# Fitting a nanobody to the large subunit of U2 snRNP auxiliary factor

The surface this nanobody covers is a patch of helices and a neighbouring strand, where phenylalanine, leucine and proline side chains lie among polar and acidic ones. The target is annotated as the large subunit of the splicing factor U2 snRNP auxiliary factor, from Betaproteobacteria, and may represent a single domain.

Target: MATIFISSLPFRADEAFIRNLFSPFGRVVSVDLHADWVNPTHEPYAYVDLETSDPKLAVDALDGQKFGQNHIRVHKRVILPTSPVKAV

Starting nanobody: ELQLVESGGGLVQAGGSLTVSCAASGRTTGIFIMGWSRQAPGKERELVAVIMNDGKITYADTVKGRFTISRDNAKNTLYLQMNSLKPEDTAMYYCAALVINGPPSVYWGQGTQVTVSG

Folding the sequences together gives this model.
Amino acid sequence: MATIFISSLPFRADEAFIRNLFSPFGRVVSVDLHADWVNPTHEPYAYVDLETSDPKLAVDALDGQKFGQNHIRVHKRVILPTSPVKAV
Amino acid sequence: ELQLVESGGGLVQAGGSLTVSCAASGRTTGIFIMGWSRQAPGKERELVAVIMNDGKITYADTVKGRFTISRDNAKNTLYLQMNSLKPEDTAMYYCAALVINGPPSVYWGQGTQVTVSG
């Protein structure tokens, strides 16, 4: 299971849009869509929980793709540890 | 409406090769992504390979170096050439297409069985 962040979605993007977009890459478990269809300057964004053996496939395929005037942005959500990690 | 029909599955010995095909017919305009997924008995479906409309190709790590996805745009046919097959590659192989003509729509084939023995 991976959480994927997608932003710069078309103004009227809905949950079905996002489910269909990601479904070739795995099983869409949940979509947390943030949209304001009253405000046409709002660009929807979403967190997508995707059941997949390789979430990088979805990111690499979809990031930067054009929908109308929008170039969508897609990346894995990075979950930082609750304790600091000493790199040095 | 877009229809996807897989073919070319069968029984093959471990270490062998097999190519499966997916013929797209009906309304084929607006295909944005095509790809292969597989589902082994008792397991979740997993993505194997995708090819984008711009020719970008991505493989799952479990098949990289052994499998090759390709598309013949003139025939609207997607291929998966599978080499160095292993028993763990045994699965139902499904073709998928993401079509974008406005909202995205996804289409799946019924699958073709690949069985690797040995």

All structures and binding effects here are computed, and would need confirming by experiment. Numbering runs sequentially along each chain, not by an antibody scheme. Each mutant is made from and compared with the running best, initially the starting nanobody.

## CDR2, CDR3 and the target helices

Q: What does Y59L in CDR2 do?

A: It is predicted to be neutral. Binder Y59 only brushes target D54 and L57, and leucine makes no lasting contact, so the ring seems dispensable.

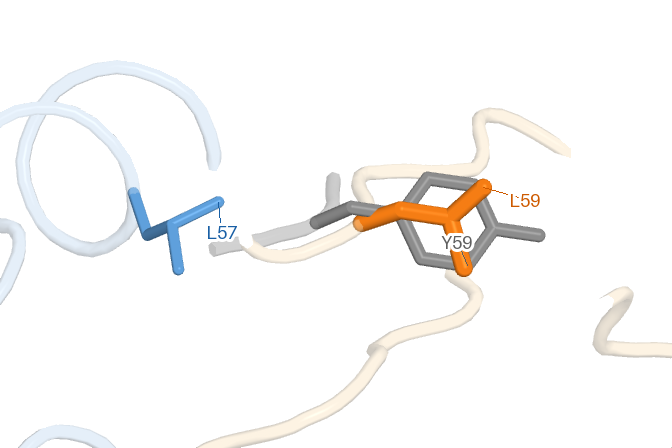
Y59L near target L57, with the old side chain gray, the new one orange and the target blue. Dashes in these pictures mark polar contacts in a single prediction; the text goes by what most predictions agree on, which may be fewer bonds.

Q: How does L98I in CDR3 fare?

A: Computed binding holds level. Both isomers rest against target L21 and P24, suggesting that either suits this hydrophobic spot. Binder F32 gains target F67, while binder V106 loses P24.

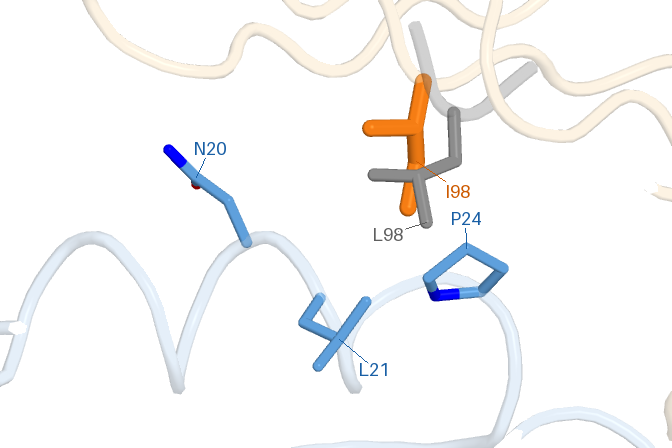
L98I beside target N20, L21 and P24.

Q: What about V50W+L98Y, in CDR2 and CDR3?

A: The mutant underperforms in silico and cannot be placed reliably. Binder V50 had no stable contact, whereas L98 met target L21 and P24. Either larger ring could crowd the interface.

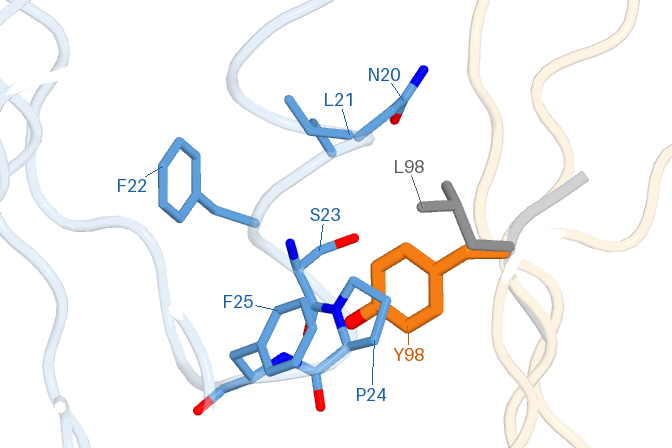
L98Y laid onto the earlier design's pose, with target N20 through F25.

Q: Does S105R in CDR3 matter?

A: It is predicted to be tolerated. Serine has no steady target partner, and arginine merely grazes target N20. Binder F32 again picks up target F67.

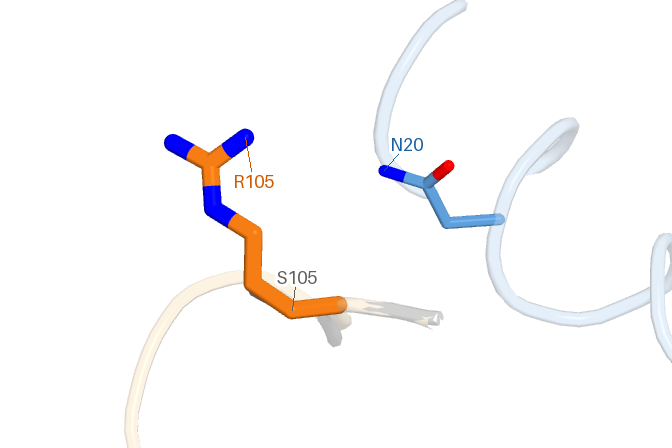
S105R near target N20.

Q: What follows from K56N+L98F?

A: Computed binding goes down, and the pose is uncertain. Binder K56, in CDR2, only skimmed target D60. A ring at binder position 98 may fit poorly against target L21 and P24, but the two mutations cannot be separated.

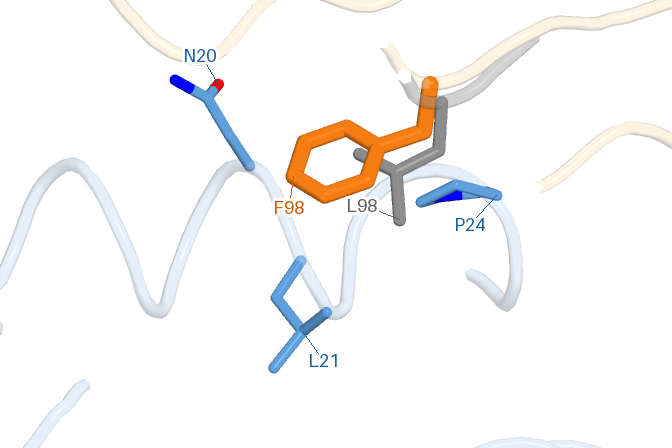
L98F with target N20, L21 and P24.

Q: How does S105Y compare?

A: The predicted effect is neutral. Like arginine, tyrosine just reaches target N20, so this position probably lies at the rim.

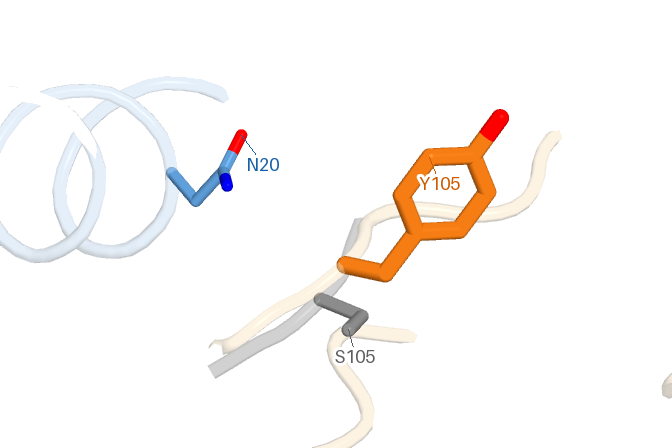
S105Y beside target N20.

Q: What happens with T58D+L98Q?

A: The pair is predicted to be deleterious, and no dependable pose emerges. Binder T58, in CDR2, lay against target L57, and L98 against target L21 and P24. Both mutations bring more polar groups to nonpolar partners, so either could be responsible.

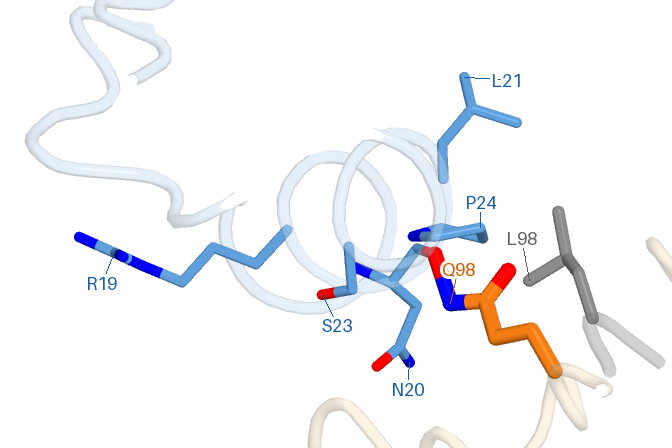
L98Q among target R19, N20, L21, S23 and P24.

## The CDR loops and the target's phenylalanines

Q: What does I100V in CDR3 change?

A: Computed binding stays about the same. Isoleucine sits against target F67, which valine scarcely reaches. Binder F32 gains contact with that ring, perhaps compensating.

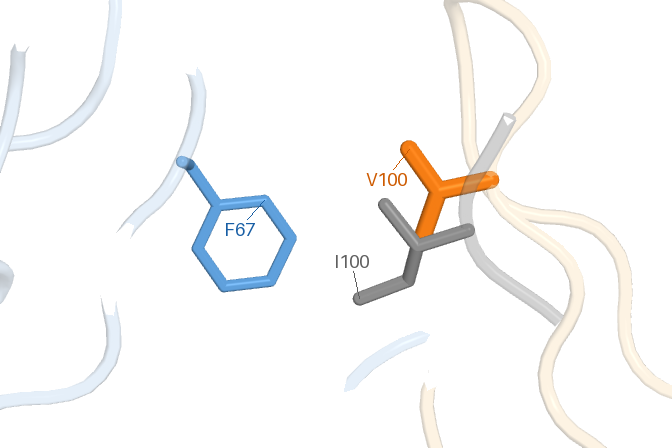
I100V next to target F67.

Q: How does K56Y+L98H perform?

A: It underperforms in silico, with its placement unresolved. Binder K56 had little hold on target D60, and polar histidine may be a poor substitute for leucine against target L21 and P24. Neither mutation is tested alone.

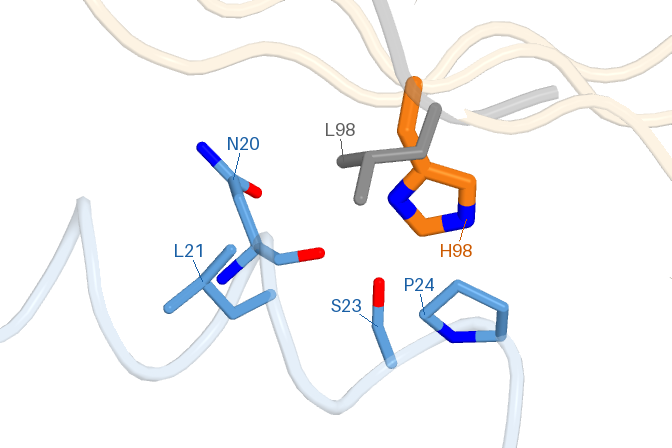
L98H with target N20, L21, S23 and P24.

Q: And K56F+P104M?

A: This mutant is predicted to diminish binding, and its pose is unreliable. Binder P104, in CDR3, lay on target F17 and hydrogen-bonded through its backbone to target N20. Losing proline's rigidity may matter, as may replacing the lysine near target D60.

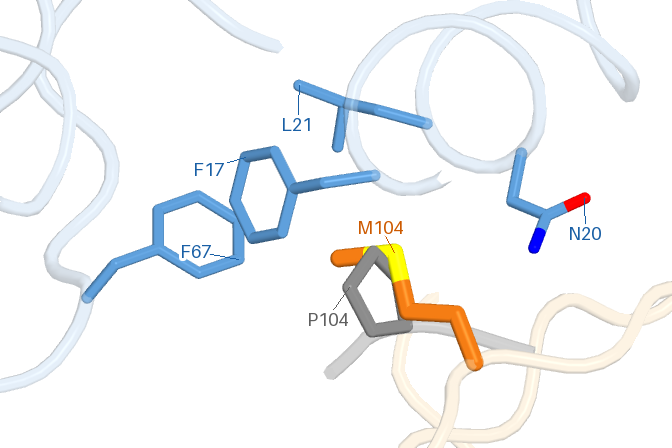
P104M among target F17, N20, L21 and F67.

Q: What is the effect of V106W in CDR3?

A: It is predicted to be tolerated. Tryptophan keeps valine's contact with target P24 and adds a hydrogen bond to the backbone of target N20. Binder T58 gains target D60, but binder I33 loses target F25, possibly offsetting the additions.

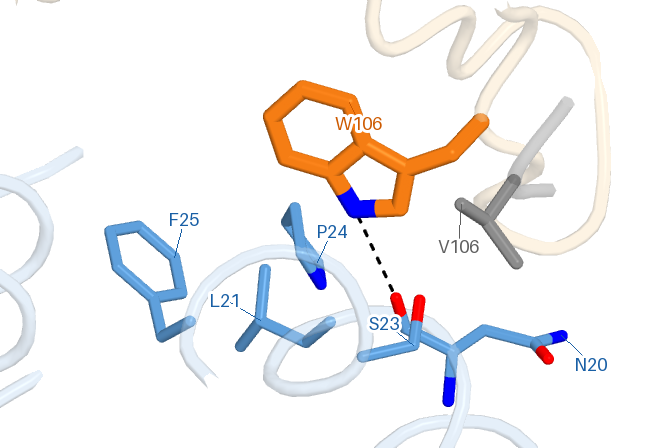
V106W with target N20, L21, S23, P24 and F25.

Q: How does I33D+P103T, in CDR1 and CDR3, fare?

A: It is predicted to be damaging, with no trustworthy pose. Binder I33 leaned on target F25, while P103 only grazed target F17. Burying a carboxylate beside F25 could be costly, though the threonine may also contribute.

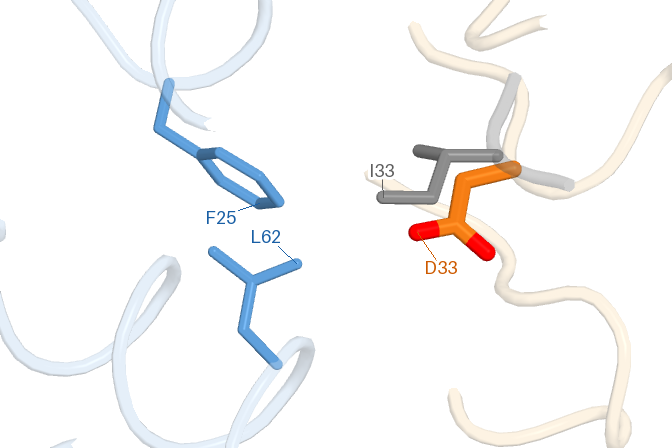
I33D laid onto the earlier design's pose, near target F25 and L62.

Q: What does I100D do?

A: Computed binding goes up, and this mutant becomes the running best. Aspartate retains isoleucine's contact with target F67. Binder F32 gains F67, binder L98 gains target F25, and binder I33 shifts from F25 to target A61. Since aspartate is no obvious partner for a phenyl ring, the benefit may come from this wider resettling.

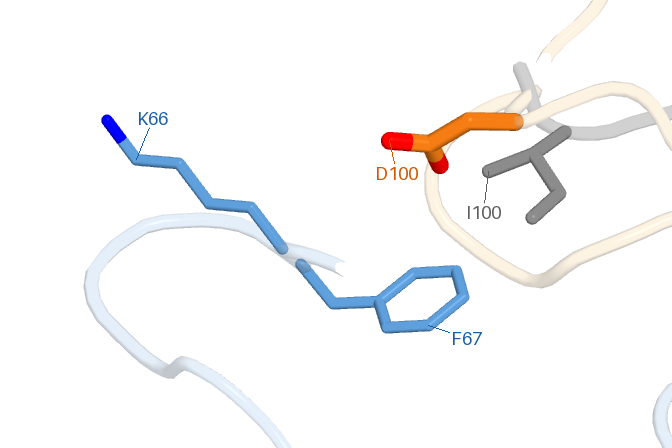
I100D beside target K66 and F67.

Q: With D100 in place, what does V106I do?

A: Computed binding goes down sharply, and the pose becomes uncertain. Valine rested on target P24. Size alone is an unlikely cause, since tryptophan was tolerated in the starting nanobody; the contacts leave this unexplained.

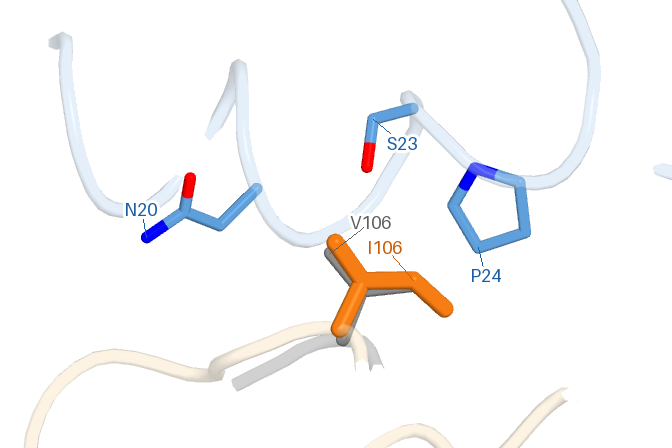
V106I near target N20, S23 and P24.

Q: What comes of P103G?

A: It is predicted to boost binding greatly, and joins I100D in the running best. Proline and glycine both just skim target F17, so contacts do not account for the gain. Glycine may allow CDR3 a backbone shape that proline forbids.

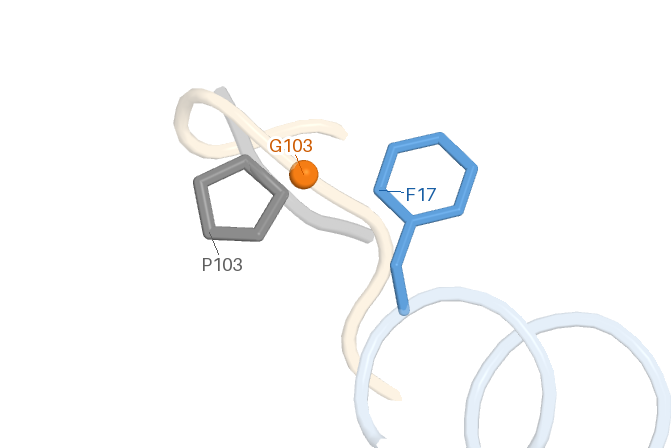
P103G beside target F17.

## CDR3 and CDR1 across the hydrophobic patch

Q: How does L98I+D100Y compare?

A: It underperforms the running best in silico. Binder I98 touches target L21 and P24, where leucine now meets only P24, and Y100 adds target F17 to F67. However, binder F32 loses target L21 and Q65, and binder I33 loses target A61. The extra CDR3 contact may come at CDR1's expense.

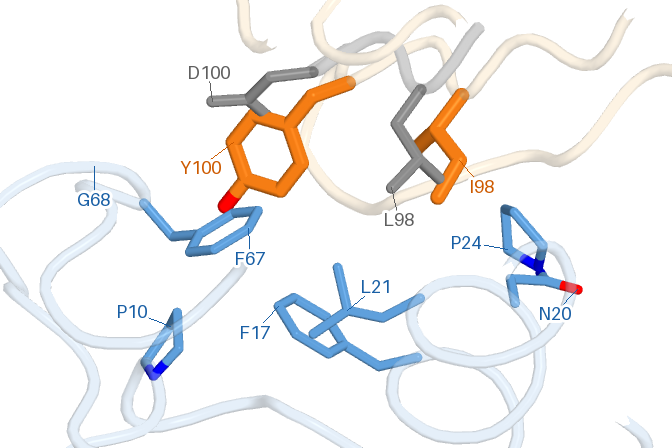
L98I+D100Y with target P10, F17, N20, L21, P24, F67 and G68.

Q: What does P104M do by itself?

A: It is predicted to be deleterious. Methionine keeps proline's contacts with target F17, N20, L21 and F67, including the backbone hydrogen bond. Elsewhere, binder M52 and D54 gain target Q65, while binder F32, I33 and E46 lose target L21, A61 and S53, respectively. Proline's value may lie in shaping the loop.

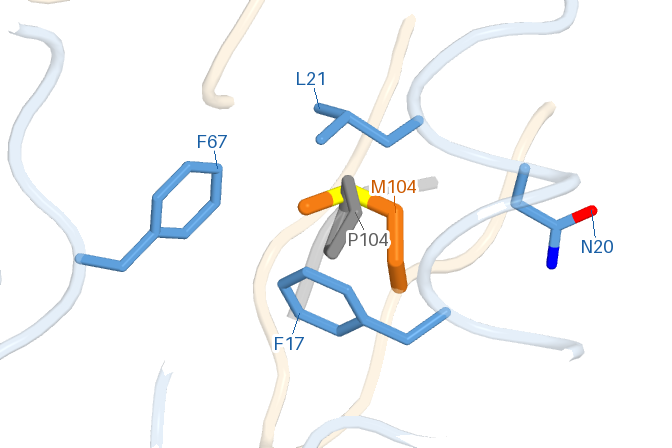
P104M against target F17, N20, L21 and F67.

Q: What results from I33L+L98I?

A: The pair is predicted to be strongly beneficial and becomes the running best. Binder position 33 trades target A61 for F25, and position 98 adds target L21 to P24. Binder F32, L47 and M52 gain target L62, P24 and Q65, respectively, while binder V106 loses P24. The isomers plausibly fit the hydrophobic patch more closely. L98I alone was neutral, but in a different background, so neither mutation can take sole credit.

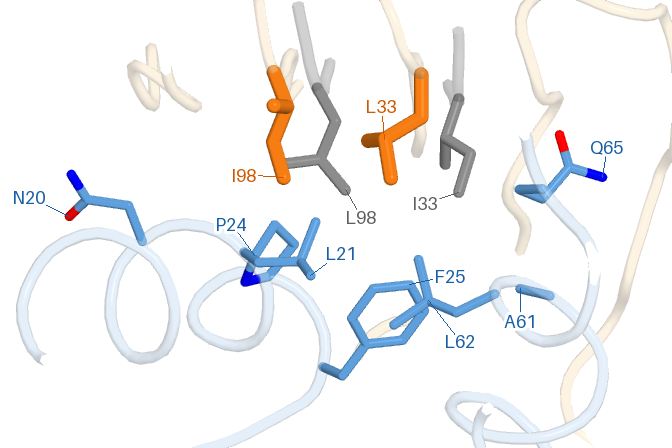
I33L+L98I among target N20, L21, P24, F25, A61, L62 and Q65.

## The whole interface

The best design overall carries I33L+L98I+I100D+P103G. It far outperforms the start in silico, and its interface is modelled with confidence.

Final nanobody: ELQLVESGGGLVQAGGSLTVSCAASGRTTGIFLMGWSRQAPGKERELVAVIMNDGKITYADTVKGRFTISRDNAKNTLYLQMNSLKPEDTAMYYCAAIVDNGGPSVYWGQGTQVTVSG

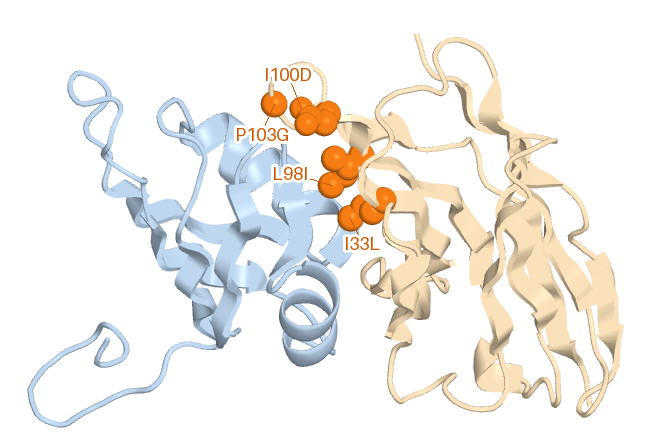
The final complex, with the target pale blue, the binder pale orange and side chains that differ from the start as orange spheres.

The predictions favor a hydrophobic centre built from binder L33 on target F25, I98 on target L21 and P24, and F32 across target L21, L62, Q65 and F67. Binder L47, M52, T58 and W108 extend this surface. Around it, binder E46, D54 and K56 hydrogen-bond to target S53, Q65 and the D60 backbone, respectively.

In CDR3, they favor flexible glycine at 103 beside rigid proline at 104, which covers target F17, N20, L21 and F67. At 100 they prefer aspartate, which in the final model touches target F67 and hydrogen-bonds to the backbone of target G68. Binder positions 59 and 105 appear permissive.

The predictions argue against methionine at binder position 104 and isoleucine at 106. With less certainty, because these appear only in double mutants, they also disfavor aromatic or polar residues at 98, aspartate at 33 or 58, and tyrosine at 100.